Fitting an antibody to a helical surface of DNA ligase

A protein surface that mixes exposed aromatic rings with long, charged side chains poses two chemical problems at once. A binder has to shelter the rings from water while leaving any polar group it buries with a partner. The site considered here, on a DNA ligase from Eubacteriales, is such a surface, formed by helices and their adjoining loops. All structures and binding effects described here are computed estimates, which only experiments could confirm.

The target sequence, which may be one domain of the enzyme: MLKQPERESRNVNDFFYEMEGRQIQKMNKVLAGVELTKAEERTLMWLAGWEESTVDHLLSVIEKTARIRAEKKGGYAHK

The starting antibody Fv: VH: QITLKESGPTLVKPTQTLTLTCTVSGFSLTHAEVHWIRQPPGKALEWLGVINPNGVATYNAAFMSRLTITKDNSKNQVVLTMNNMDPVDTATYYCARVGGPEGAFDYWGQGTLVTVSS VL: DIQMTQSPSSLSASVGDRVTITCKASQDIDKYLAWYQQKPGKAPKLLIYDASTRFTGVPDRFSGSGYGTDFTFTISSLQPEDIATYFCQQADSYPYTFGQGTKLEIK

Residues are numbered sequentially along each chain. Antibody residues carry the label VH or VL, and unlabelled residues belong to the target. In the starting model, VH CDR-H2 lies against V12, F16, M19, G49 and W50, while CDR-H3 meets R42, T43 and W46. VL approaches the basic residues K38 and R42. Each variant is made from, and compared with, the best design so far, initially the starting Fv.

The first variant is VH P101→Y + VL Y32→E. The proline rests against R42, T43 and W46 and hydrogen-bonds to R42 through its backbone, while the VL tyrosine also lies against R42. The predicted effect is strongly negative, and no reliable bound arrangement emerges. A glutamate might seem a natural partner for arginine, but the pair removes two rings that probably hold R42 in place. Their separate effects cannot be read from this variant.

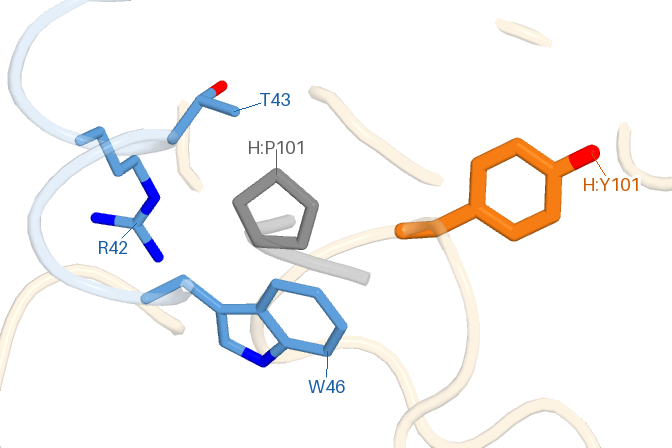
VH P101→Y beside R42, T43 and W46, with the old side chain in gray, the new one in orange and target residues in blue. Each close-up shows one of several predicted models, with close polar atoms joined by dashes; a bond that most other predictions lack is treated as absent in the text.

VL Y96→L replaces a CDR-L3 tyrosine that only grazes R42. This variant is expected to be a stronger binder, and the change is carried forward. The leucine makes no steady target contact, but the antibody shifts. New hydrogen bonds join VH N54 to the G49 backbone, the VH E102 backbone to R42, and framework VL Y67 to K38, while VH T58 leaves R10. The benefit seems indirect, with the smaller side chain perhaps letting nearby loops settle.

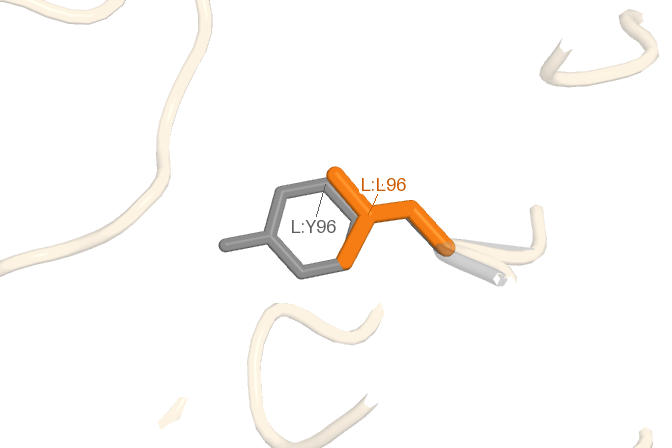
VL Y96→L, with no target residue near enough to be drawn.

VL Y32→V puts a short, branched side chain in place of the CDR-L1 ring that lies against R42. A much weaker binder is expected, and the complex cannot be modelled with confidence. Valine is hydrophobic, but it probably lacks the reach and the flat face that suit an arginine.

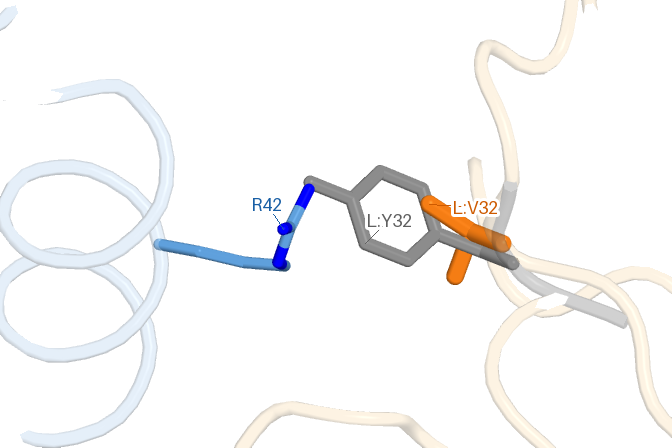
VL Y32→V next to target R42.

In VH N54→S + VH P101→S, two loops change together. The CDR-H2 asparagine hydrogen-bonds to the G49 backbone through both main chain and side chain and touches W50 and E51, while the proline covers R42, T43 and W46. The predicted effect is large and negative, with no dependable placement on the target. Small polar serines plausibly give up packing at both sites, though either change could dominate.

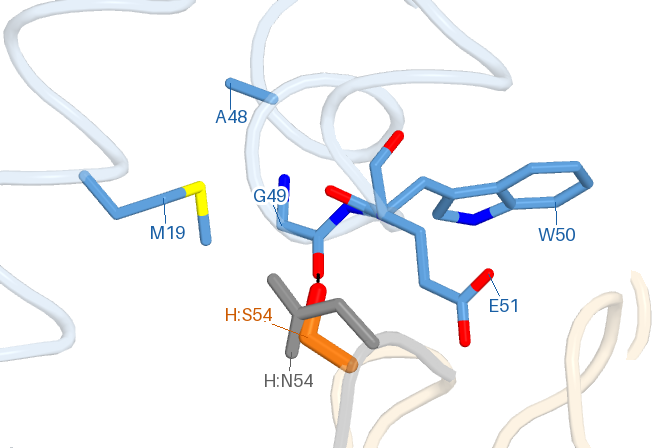
VH N54→S among target M19, G49, W50 and E51.

VL Y32→A trims the tyrosine beside R42 to a methyl group. This variant is expected to be a far weaker binder, and its position on the target is uncertain. Alanine is unlikely to clash, so the simplest reading of both this and the valine result is that the ring itself is missed.

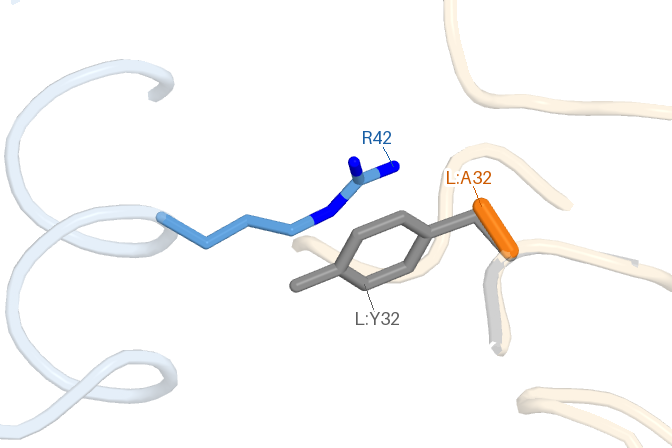
VL Y32→A next to target R42.

VH N54→I places a hydrophobic residue where asparagine bonds to G49 and touches W50 and E51. The predicted effect is sharply negative. There is no trustworthy complex from which to read contacts, but isoleucine branches right beside the backbone and may hinder the close main-chain approach to G49.

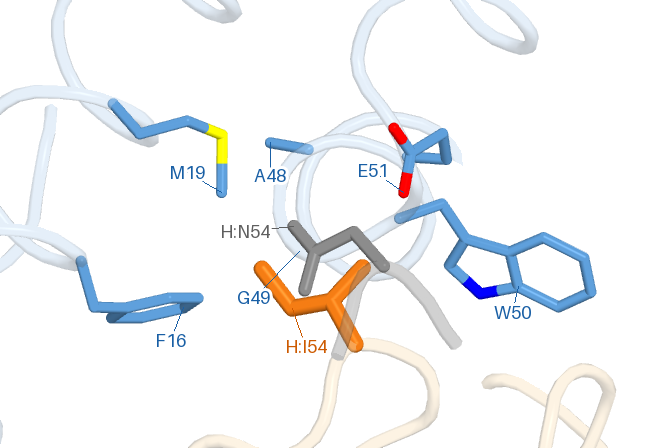
VH N54→I with target F16, M19, G49, W50 and E51.

VH G99→N + VL D92→I alters two residues at the margin of contact, a CDR-H3 glycine that brushes W46 and a CDR-L3 aspartate that brushes R42. The result is expected to be a much weaker binder, for which no convincing complex is found. The glycine may permit a loop shape that asparagine disfavors, or the aspartate may help offset the charge of R42. Such light contacts do not settle the matter.

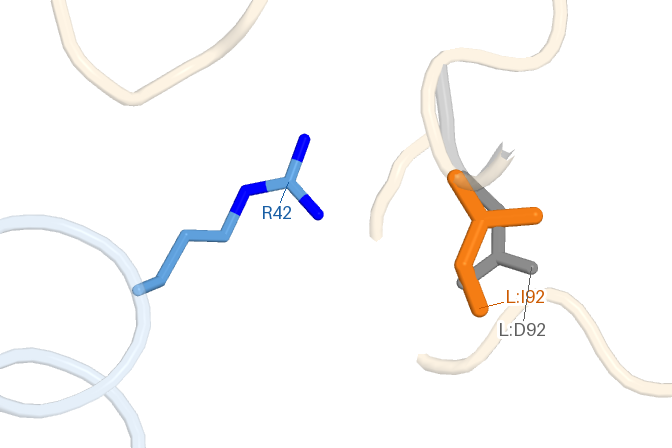
VL D92→I near target R42.

VH A57→Q lengthens a CDR-H2 residue whose backbone hydrogen-bonds to N13. Here the predicted effect is negative. The glutamine only skims R7, V12 and N13, and the antibody shifts, gaining contacts with R7 and E8 but losing the hydrogen bonds from VH E33 and VH G100 to W46. Contacts near the start of the target chain apparently do not repay these losses.

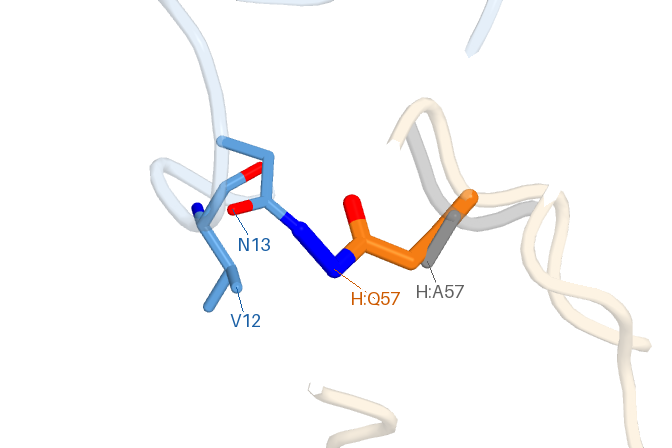
VH A57→Q beside target V12 and N13.

VH N54→A + VH V56→L shortens the asparagine bonded to G49 and enlarges a valine that touches F15 and F16. The predicted effect is positive, and both changes enter the best design so far. Alanine keeps the main-chain bond to G49 and touches W50, while leucine reaches R7, F16, Y17 and E20. Elsewhere VH T58 gains a hydrogen bond to R7, and those from VH E33 to W46 and VL Y67 to K38 disappear. Wider coverage of the aromatic helix may explain the gain, although neither change is tested alone.

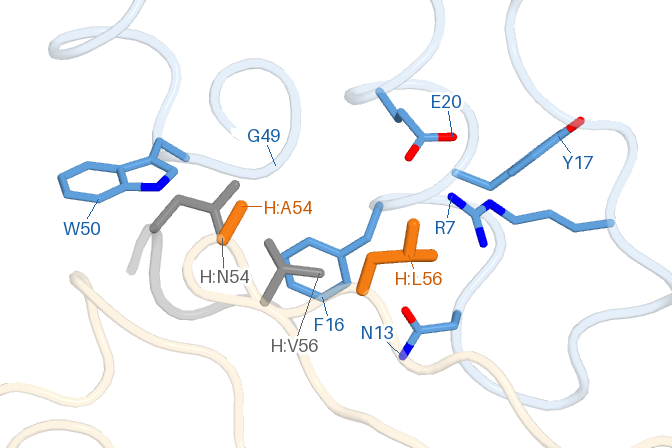
VH N54→A + VH V56→L with target R7, F16, Y17, E20, G49 and W50.

VH A32→W + VL Y32→N adds a large ring to CDR-H1, where alanine scarcely reaches W46, and removes the VL ring beside R42. A far weaker binder is expected, with no well-defined complex. Loss of the tyrosine could be enough, as the single changes there suggest, so little can be concluded about the tryptophan.

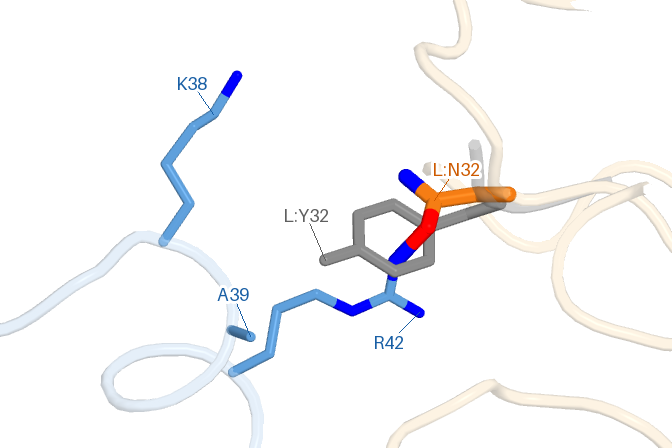
VL Y32→N near target K38, A39 and R42.

VH T58→L exchanges a CDR-H2 threonine, hydrogen-bonded to R7, for a purely hydrophobic side chain. This variant is expected to be a much stronger binder and becomes the best design so far. The leucine lies against N13, F16 and Y17. VH N52 now meets F16, and VH L56 leaves E20 for F15 and M19, although some packing on G49 and W50 is lost. The two leucines probably form a continuous nonpolar cover over the helix, worth more than a hydrogen bond to a flexible arginine.

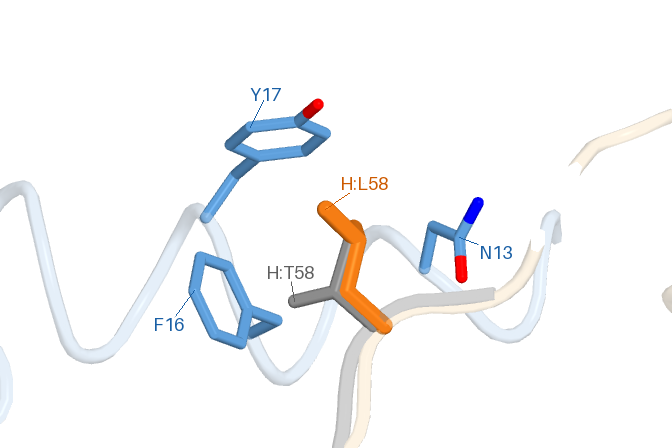
VH T58→L with target N13, F16 and Y17.

VH V98→I adds one carbon to a CDR-H3 residue just within reach of W46. Predicted binding is essentially unchanged, and valine stays. Isoleucine does rest against W46, but the extra buried surface is presumably too small to matter.

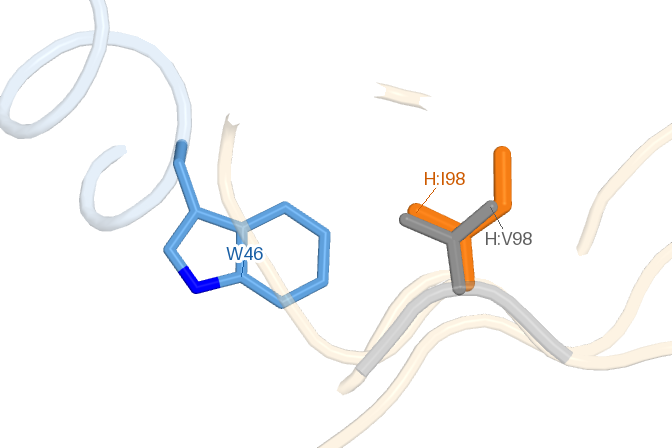
VH V98→I beside target W46.

VH E102→V removes the charge from a CDR-H3 residue whose backbone bonds to R42. The variant is expected to be a weaker binder. Valine keeps that bond and adds packing against R42 and W46, yet neighboring VH P101 loses its hold on R42 and T43. The new contacts seem to come at the expense of better ones, and losing a negative charge near the arginine may add to the cost.

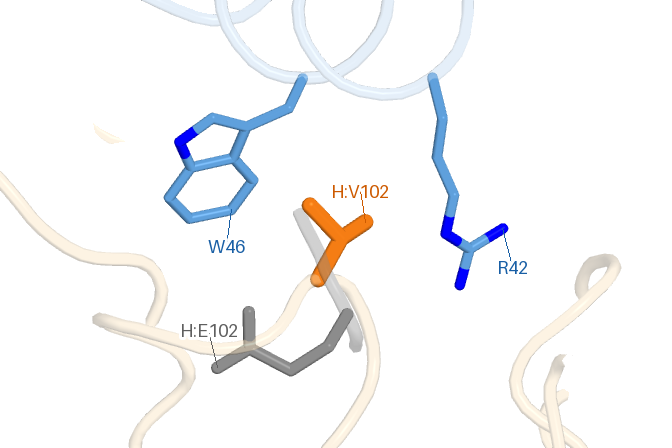
VH E102→V with target R42 and W46.

VH P101→Q substitutes a flexible polar chain for the ring that spans R42, T43 and W46. The predicted effect is negative. Glutamine retains the backbone bond to R42, adds a side-chain bond to it, and still lies against R42 and W46. However, the T43 contact goes, as does the VL Y67 bond to K38, which is present again in the best design so far. An extra hydrogen bond evidently does not replace the compact fit and rigidity of proline.

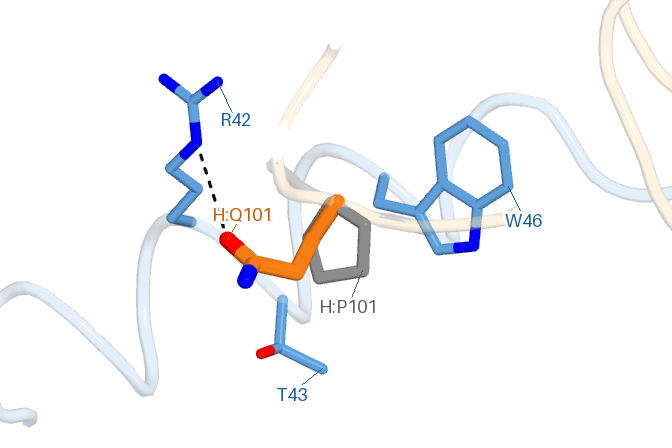
VH P101→Q against target R42, T43 and W46.

VH A54→F installs an aromatic ring where alanine contributes only its main-chain bond to G49. The predicted effect is about neutral, so alanine is retained. Phenylalanine preserves the bond and reaches M19, Q23, W50, E51 and E52, but VH L56 loses F15 and VL Y94 loses F16. Gains and losses probably cancel. Since a large ring fits here, the earlier isoleucine result may reflect branching more than size, though the neighboring residues also differed.

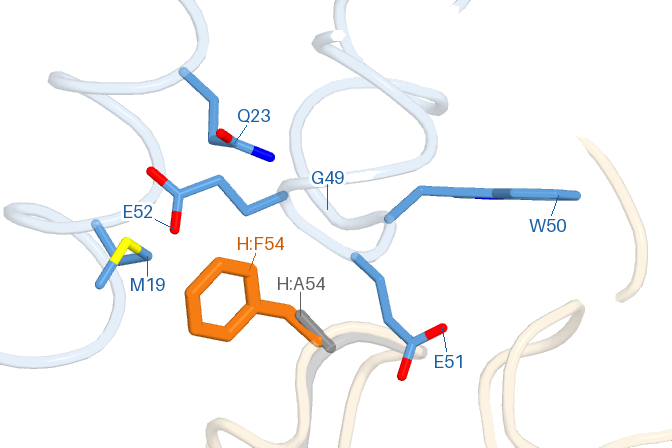
VH A54→F among target M19, Q23, G49, W50, E51 and E52.

VH P101→T brings a small, branched alcohol to the position touching R42, T43 and W46. A much weaker binder is expected. Threonine holds no steady target contact, and a new salt bridge from VH E102 to R42 does not compensate. Without the proline ring the loop may change shape, and threonine may be too short to keep contact as glutamine does.

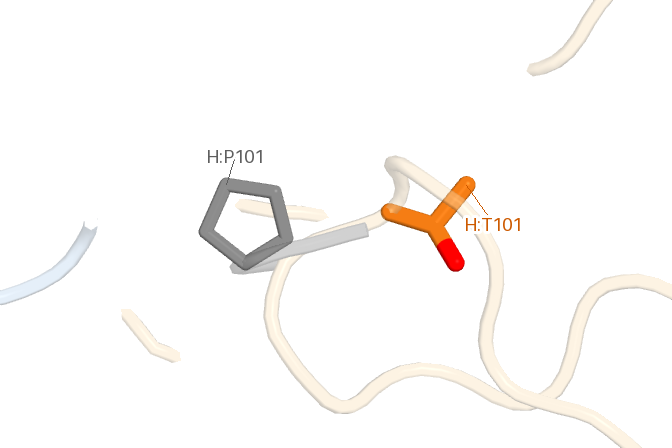
VH P101→T, with no target residue near enough to be drawn.

VL D30→E lengthens the CDR-L1 acid that forms a salt bridge with K38. The variant is expected to bind about as well as before and is not carried forward. Glutamate keeps the bridge and adds packing on the lysine, while VL Y67 loses its bond to K38. The flexible lysine seems able to accommodate either acid.

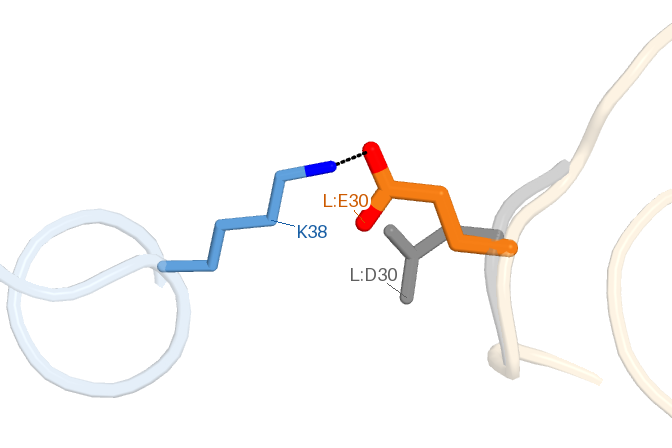
VL D30→E beside target K38.

VH Y59→P alters a CDR-H2 residue that rests on V12 and hydrogen-bonds to N13 through its backbone. The predicted effect is strongly negative. Proline makes only glancing contact with N13, and VL Y67 and VL Y94 lose K38 and F16, respectively. Proline has no backbone amide hydrogen and restricts the chain, so it probably disrupts the bonding geometry as well as removing the tyrosine's packing.

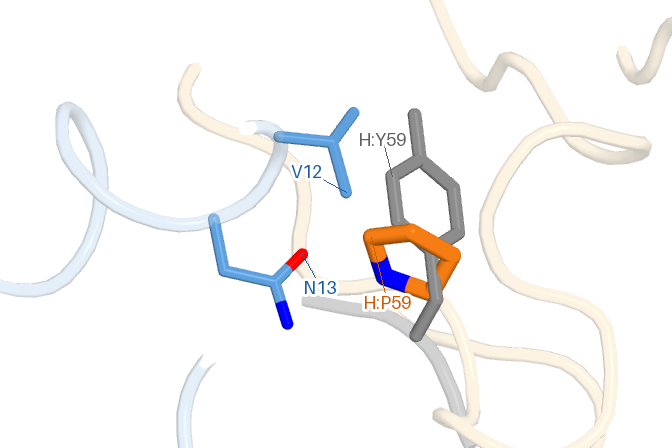
VH Y59→P with target V12 and N13.

The best design overall carries VH N54→A + VH V56→L + VH T58→L + VL Y96→L. It is expected to be a far stronger binder than the starting Fv, and its interface is modelled with confidence.

Its sequence: VH: QITLKESGPTLVKPTQTLTLTCTVSGFSLTHAEVHWIRQPPGKALEWLGVINPAGLALYNAAFMSRLTITKDNSKNQVVLTMNNMDPVDTATYYCARVGGPEGAFDYWGQGTLVTVSS VL: DIQMTQSPSSLSASVGDRVTITCKASQDIDKYLAWYQQKPGKAPKLLIYDASTRFTGVPDRFSGSGYGTDFTFTISSLQPEDIATYFCQQADSYPLTFGQGTKLEIK

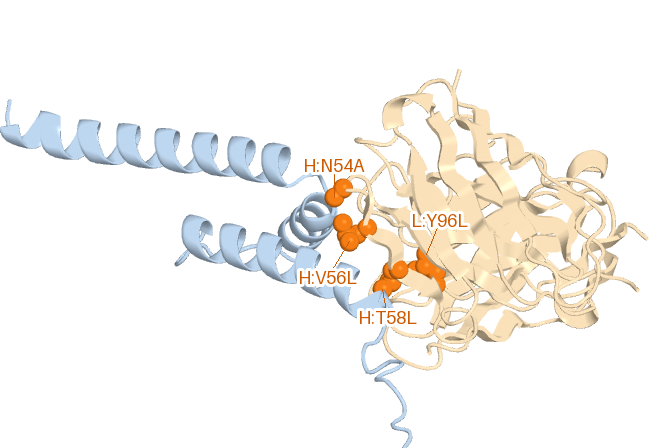
The whole final complex, with the target in pale blue, the antibody in pale orange and the side chains that differ from the start as orange spheres.

The predictions favor a binder that covers the target's aromatic helix with nonpolar side chains. Leucines at VH 56 and VH 58 span F15, F16, Y17 and M19, helped by VH N52 and VL Y94, and the clearest single gain comes at VH 58. Backbone hydrogen bonds flank this patch, from VH Y59 to N13 and from VH 54 to G49. Alanine or phenylalanine serves at VH 54.

On the other helix, the predictions favor enclosing R42 with the ring of VL Y32 and the rigid VH P101, which also covers T43 and W46. Backbone bonds from VH E102 and VL A91 complete that setting. Either acid at VL 30 suits K38, and leucine is preferred to tyrosine at VL 96, just behind the contact surface. The changes to avoid are loss of the ring at VL 32 or VH 101, isoleucine at VH 54, glutamine at VH 57, proline at VH 59, valine at VH 102, and the pair VH G99→N + VL D92→I. In these models, an added contact is of little use when it dislodges the residues holding F16 or R42.